# Designing a minibinder against MazF

The surface this binder covers is built from strands, neighbouring loops and a short stretch of helix, with hydrophobic side chains lying beside polar groups and exposed backbone. It belongs to the mRNA interferase MazF from Halobacteria.

Target sequence: MQVRRGDIVIVDLSPTKGSEQQGTNRPCVVIQNDVGNRNSPTTIIAPFTKQYNPDNTYPFEVEVLASNTSLNQDSVADLSQIRVVDINKGVKTNIGSVPSARMAKIDTAIKTSLGL

Starting minibinder, 64 residues: SDELVLIFLDVFFFYLDEDDEDYKILERLLEEYQGGNKGAIKEIARFMIEKEPSFKKFLGEFVN

This is the structural model for those sequences.
Amino acid sequence: MQVRRGDIVIVDLSPTKGSEQQGTNRPCVVIQNDVGNRNSPTTIIAPFTKQYNPDNTYPFEVEVLASNTSLNQDSVADLSQIRVVDINKGVKTNIGSVPSARMAKIDTAIKTSLGL
Amino acid sequence: SDELVLIFLDVFFFYLDEDDEDYKILERLLEEYQGGNKGAIKEIARFMIEKEPSFKKFLGEFVN
């Protein structure tokens, strides 16, 4: 499977603690550059969460509206929880992409999360 | 495939509370599937598409 930066993918997050009794497939956004995506067995993702506080959004959180995507409901990309995942073993399917305007905010949130 | 439906089911459950009626319905259908009623997978897909029409793009051909 090929992935591109900004893709919304369902990823198997099996090693994640605190959700032992739940299925492990989660929606995520691909944040690795496309040179890396084409030439590495791995990519880098940030997970979406169903819970966010619109009055107190952290700088490393970016809202992505369901109306512009294939997500079930409005979600928050959490750029403090970025992970490396194996593309062929971990990425299960591609369900769309984050709009360009939102990806610009994701770029900023990544810099904030990493102290750049 | 059945795997694709189950992957989307995980995402569907992720956005639901366990006391939601939709959660309970899908959980019963999943139990039927796991218990040997493999036809339940089509019912799961139809239920999800009805509630989340955006899933039809990915699952619609499976249920026809």

Every structure and binding outcome described here comes from computation, and none has been measured.

At the start, the binder's first helix lies across target I10, N25 and P27 and reaches Q73 and S75. Its fourth helix meets target S70, N72 and I95. Each design is made from the best so far, called the parent, and compared with it. Changes are always in the binder.

## Design 1

What does S54K, in the fourth helix, do to the interface?

Result: The modelled interface improves. Serine only grazes target S70, whereas lysine rests against it and hydrogen-bonds to the backbone of target A66, T69 and L71. Its length probably brings a charged amino group to carbonyl oxygens that serine cannot reach. S54K is carried forward.

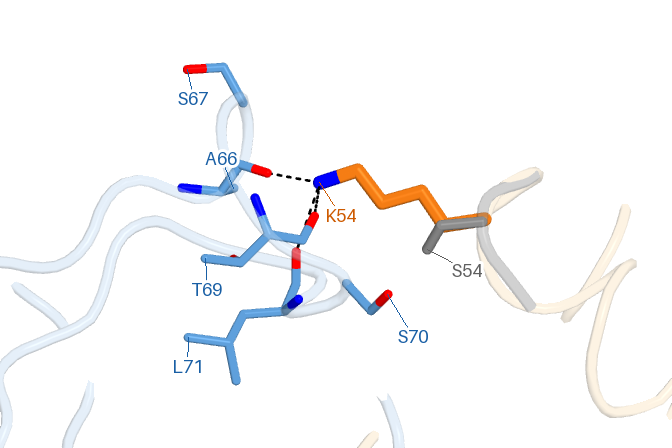
S54K beside target A66, T69, S70 and L71, with the old side chain gray, the new one orange and target residues blue. The close-ups each come from a single predicted structure, whose polar contacts are dashed; the description keeps to bonds found in a majority of the models.

## Design 2

How does L4K/D10F/Y15S, all in the first helix, compare with the parent?

Result: It ranks far lower and is dropped. In the parent, binder L4 touches target T93, D10 hydrogen-bonds along target Q22 to N25, and Y15 bonds to target K50, Q73 and S75. The variant cannot be placed reliably, so its contacts are unknown. Losing the aspartate's oxygens and the tyrosine ring are both plausible causes.

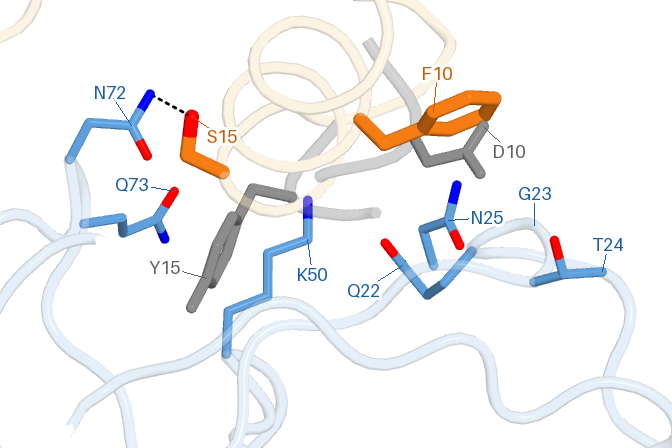
Y15S and D10F, with target Q22 to N25, K50, N72 and Q73.

## Design 3

Where does L9F/F12E/L30F, spanning the first two helices, rank?

Result: It scores far below the parent, which stays. Both new phenylalanines lie against target Q22, which binder L30 already met and L9 only brushed. Binder E12 hydrogen-bonds to target N72, which F12 hardly reached. These contacts do not explain the decline.

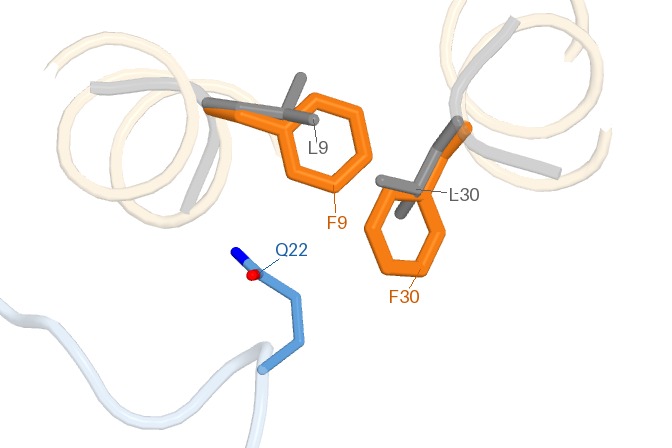
L30F and L9F near target Q22.

## Design 4

What follows from L9A/F55W, in the first and fourth helices?

Result: Predicted affinity is higher, and both changes are kept. Tryptophan preserves the contact with target N72 and adds a hydrogen bond to the backbone of target S70, using a ring NH that phenylalanine lacks. Binder positions 6, 9 and 10 give up contacts with target Q22, and binder F8 leaves target T93. The new bond may outweigh these losses, though neither change is tested alone.

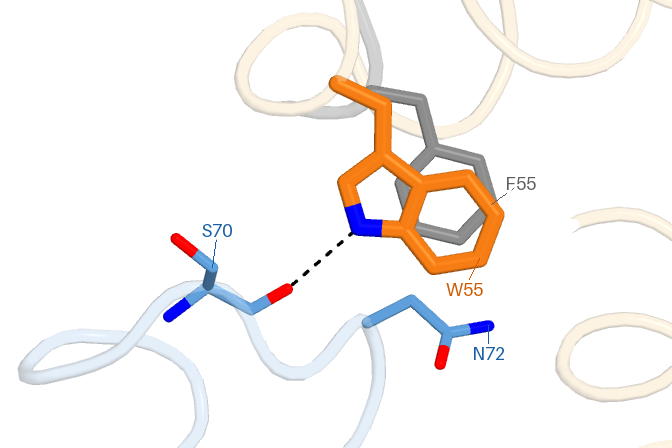
F55W beside target S70 and N72.

## Design 5

How does the interface respond to F14V/Y23W/K54R?

Result: It deteriorates sharply in the model, so the parent stands. In the first helix, V14 retains target R26 but loses T49. In the second, W23 loses a faint contact with target Q22. Binder R54 bonds to the same backbone as lysine. Valine's shorter reach is a reasonable suspect, but the other changes may contribute.

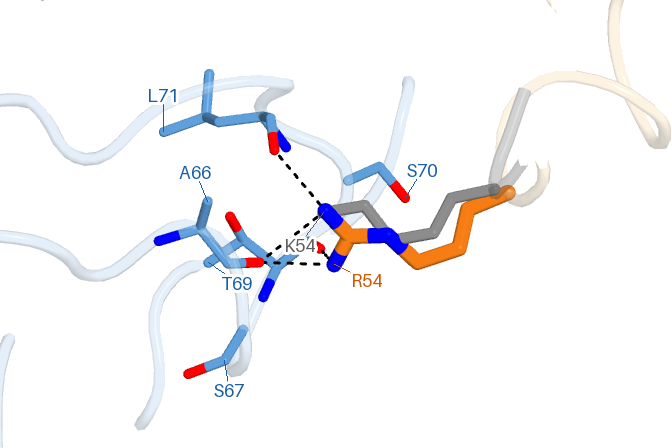
K54R with target A66, S67 and T69 to L71.

## Design 6

What is the effect of L4G/E27R, in the first and second helices?

Result: The ranking is about the same, and neither change is kept. Glycine gives up leucine's contact with target T93, and arginine loses a glancing one with target Q22. Meanwhile binder F8 picks up T93, and binder D10 gains hydrogen bonds to target Q22 and T24, which may compensate.

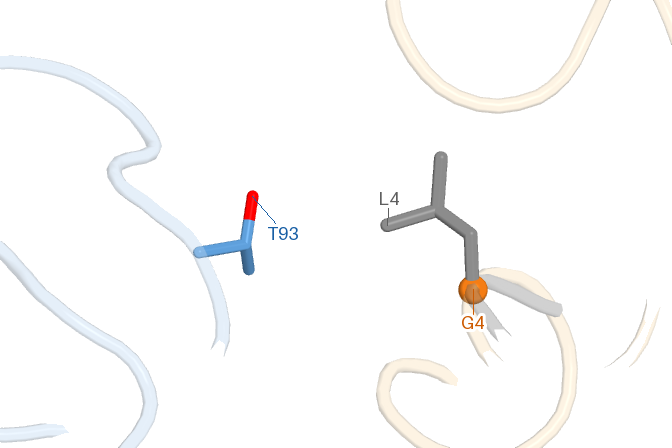
L4G near target T93.

## Design 7

How does Q34L, in the second helix, fare?

Result: Predicted affinity is essentially unchanged, and the parent is retained. Neither glutamine nor leucine makes lasting contact with the target, which fits a position outside the interface. Binder L6 and D10 gain contacts with target Q22 to no evident benefit.

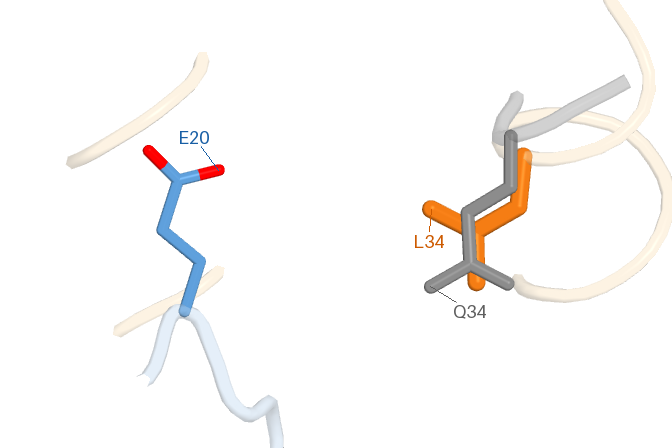
Q34L, shown with target E20.

## Design 8

What happens with K54I, in the fourth helix?

Result: The design is far inferior by the score and is discarded. Isoleucine leans on target S70, but its hydrocarbon side chain cannot replace lysine's hydrogen bonds to target A66, T69 and L71. As a single change, it strengthens the inference that those bonds are what makes lysine valuable here.

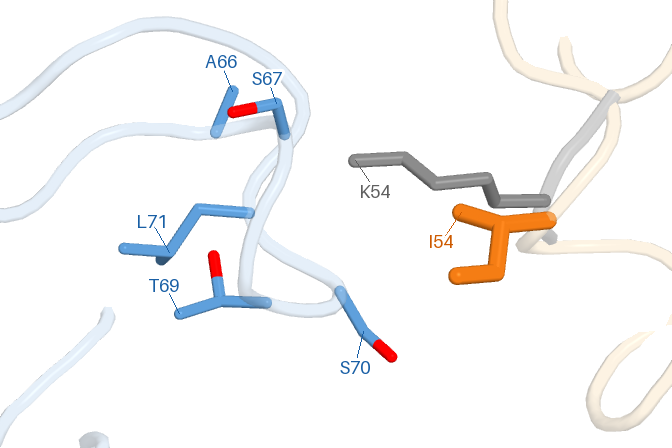
K54I beside target A66, S67 and T69 to L71.

## Design 9

Where does E27R/E52D/F58L stand against the parent?

Result: It ranks much lower and is set aside. In a binder loop, the shorter D52 only skims target L71 and N72, where glutamate sat against N72. In the fourth helix, L58 loses target S70 and scarcely reaches I95. Binder F8 and V11 also lose target I10 and P27, respectively. E27R removes only a faint contact with target Q22 and is tolerated in design 6, so the shortened side chains are likelier causes.

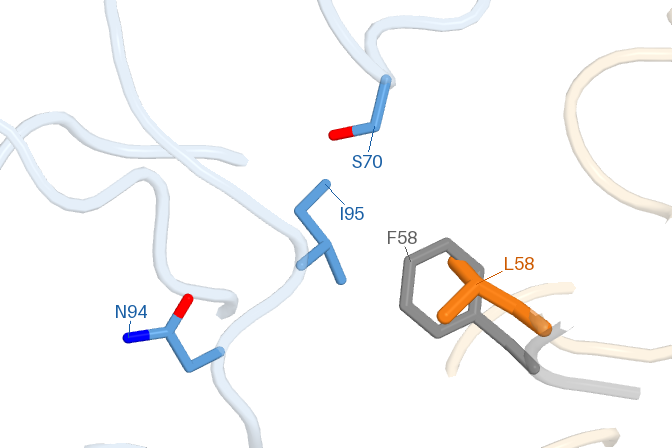
F58L with target S70, N94 and I95.

## Design 10

What comes of I7A/F13L/L30K, in the first two helices?

Result: This design is superior by the score and becomes the parent. Binder A7 keeps target K92 and trades target I10 for N25. Binder L13 leaves target Q22, while position 30 still just brushes it. Elsewhere, binder F8 regains target T93, D10 bonds to the backbone of target N25, and K54 meets target S70. Smaller side chains may let the first helix settle better, but no single change can be credited.

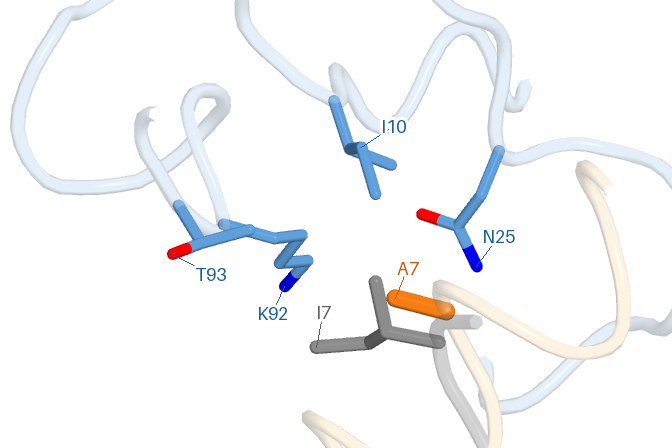
I7A among target I10, N25, K92 and T93.

## Design 11

How does E52R/K54N, in the loop and fourth helix, affect predicted affinity?

Result: Predicted affinity is far lower, and the pair is rejected. Binder R52 keeps its contact with target N72 and adds a hydrogen bond. Binder N54, however, loses lysine's backbone bonds and merely grazes target T69 and S70. Asparagine can donate hydrogen bonds, but it is uncharged and probably too short for this site.

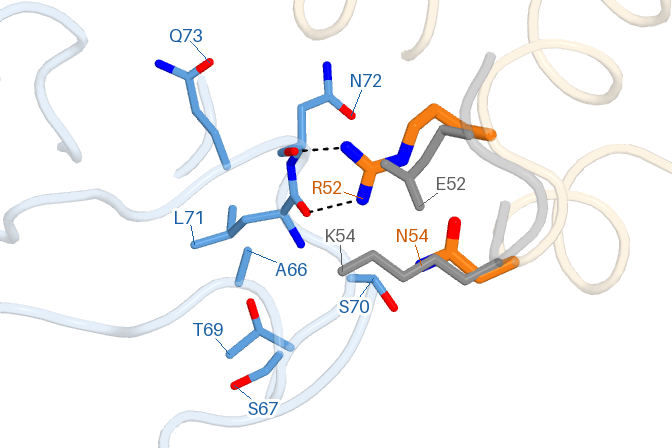
K54N and E52R with target A66, S67 and T69 to Q73.

## Design 12

How does L4I/D10E/F58M, which preserves each side chain's chemical class, score?

Result: It falls far below the parent and is not kept. Binder I4 exchanges target T93 for a light touch on K92. Binder E10 still bonds to target N25 but loses G23, and binder M58 holds target I95 but loses S70. Shape and length seem to matter even when chemistry is similar, although the cost cannot be divided among the changes.

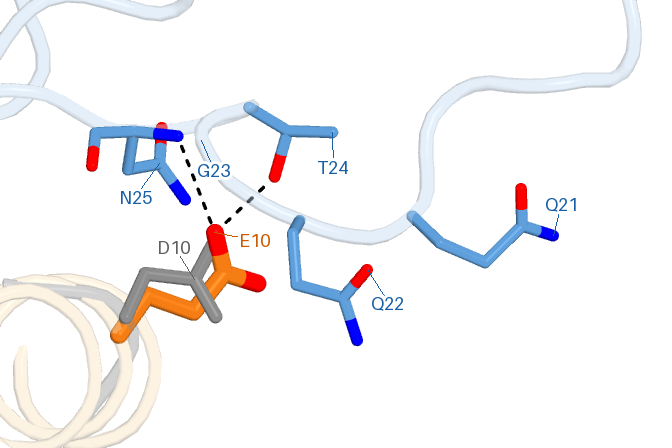
D10E beside target Q21 to N25.

## Design 13

What does F14S/E52R do to the modelled interface?

Result: The modelled interface deteriorates greatly, leaving the parent in place. Binder S14, like valine earlier, keeps target R26 and loses T49. Binder D10 also loses its bond to the backbone of target N25, while R52 again bonds to target N72. A large ring at position 14 may be needed to span the strands, but arginine could carry a cost of its own.

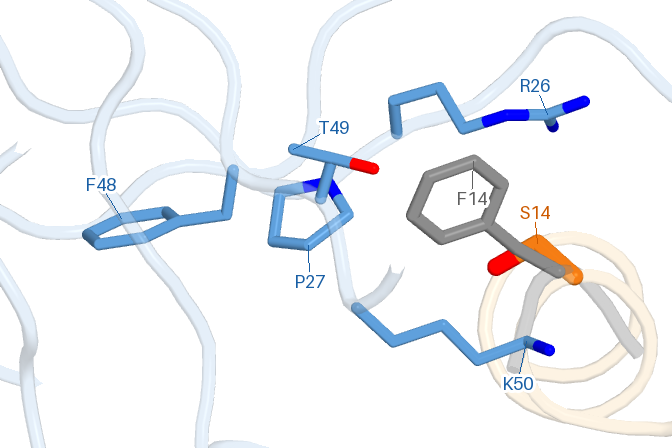
F14S with target R26, P27 and F48 to K50.

## Design 14

How does E3D/A7V/F58Q compare?

Result: It ranks lower and is not carried forward. Binder position 3 stays clear of the target, and V7 adds target I10 to alanine's contacts. Binder Q58 loses target S70 and most of its contact with I95, while binder D10 loses its bond to the backbone of target N25. Polar glutamine is plausibly a poor partner for isoleucine, though valine's bulk may also matter.

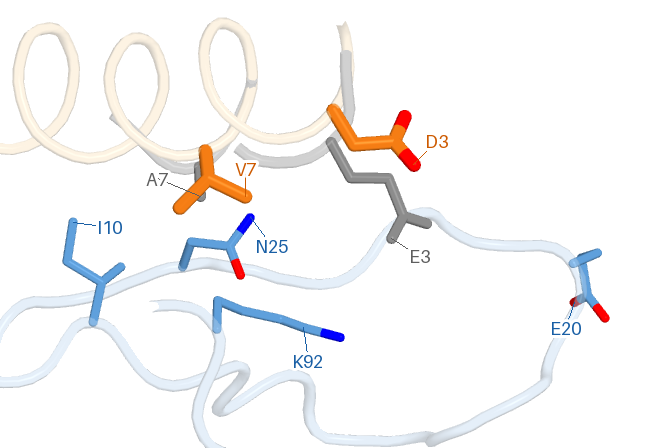
A7V and E3D with target I10, E20, N25 and K92.

## Design 15

What is the outcome of D10E/F58D?

Result: Predicted affinity is much lower, so the parent remains. Binder E10 touches target I10 and N25 without aspartate's hydrogen bonds, and D58 loses both target S70 and I95. The whole binder shifts, with A7 moving from target N25 and K92 to T93. Disturbing anchors on both helices probably explains the displacement.

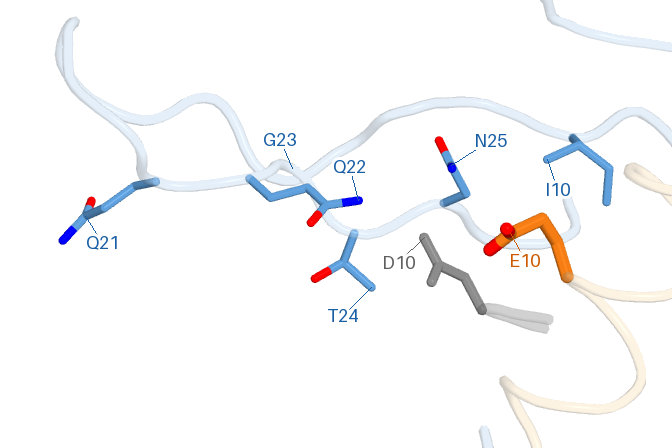
D10E near target I10 and Q21 to N25.

## Design 16

Where does V11E/F12R, in the first helix, place?

Result: By the score it is far inferior, and it is abandoned. No dependable binding arrangement emerges. In the parent, binder V11 nestles against target I10 and P27, whereas F12 hardly meets target N72. Putting a charge against that hydrophobic patch is the likelier problem, although V11E is not tested alone.

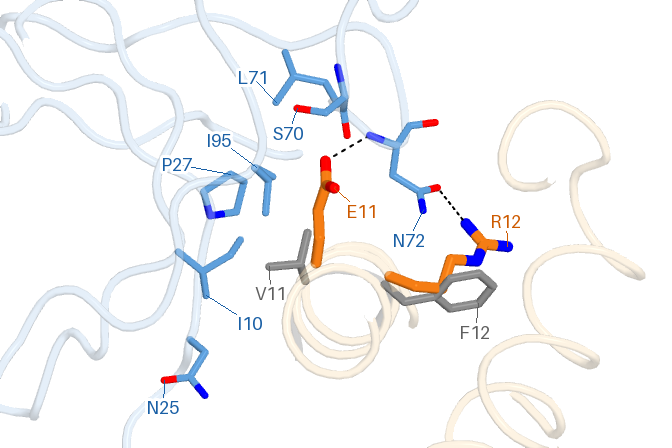
V11E and F12R with target I10, N25, P27 and N72.

## Design 17

How does E52Y/K54Q/F58M fare?

Result: It scores far below the parent and is not adopted. Binder Y52 lies against target N72, as glutamate does. Binder Q54 bonds to the backbone of target L71 but loses A66 and T69, and binder M58 again loses target S70. The thinner contacts along the fourth helix probably account for the decline.

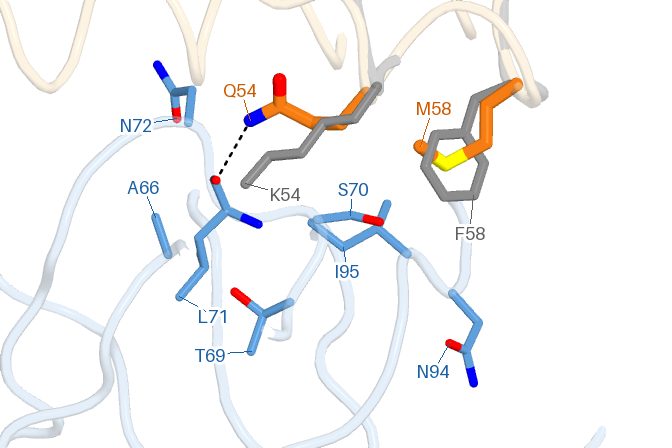
K54Q and F58M with target A66, T69 to N72 and I95.

## What this target wants from a binder

Design 10 is the best overall, combining I7A/L9A/F13L/L30K/S54K/F55W. It ranks far higher than the start, and its interface is predicted with confidence.

Final sequence: SDELVLAFADVFLFYLDEDDEDYKILERLKEEYQGGNKGAIKEIARFMIEKEPKWKKFLGEFVN

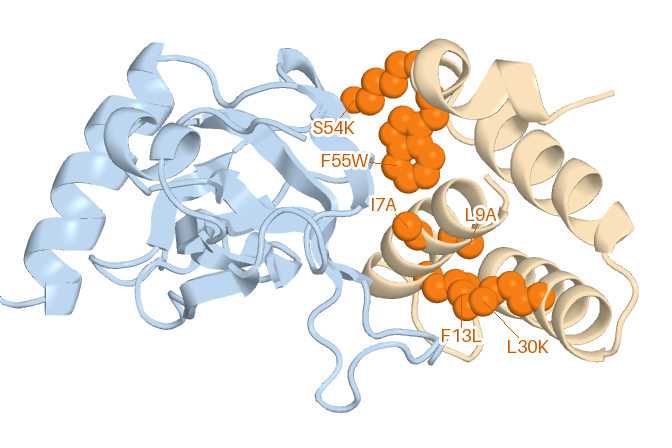
The final complex, with the target pale blue, the binder pale orange and side chains that differ from the start as orange spheres.

On the binder's first helix, the predictions favor hydrophobic F8 and V11 over the patch formed by target I10, P27 and I95. Around them, the short, acidic D10 bonds to target G23 and N25, aromatic F14 spans target R26 and T49, and Y15 covers target P27 while bonding to S75. Alanine suits binder positions 7 and 9. The evidence for this helix comes from contacts and combined changes, so each preference is an inference.

On the fourth helix, the clearest preference is lysine at 54, reaching the backbone of target A66, T69 and L71. The predictions also favor tryptophan at 55, donating a hydrogen bond to target S70, and phenylalanine at 58, bridging target S70 and I95. In the nearby binder loop, E52 rests on target N72, and no design replacing it ranks as high as its parent.

The predictions argue against a charge at binder position 11, smaller side chains at 14 or 15, a larger one at 10, and losing the lysine at 54 or the ring at 58. Added contacts with target Q22 or N72 bring no dependable gain, and the highest-ranking designs keep the anchors of both helices in place.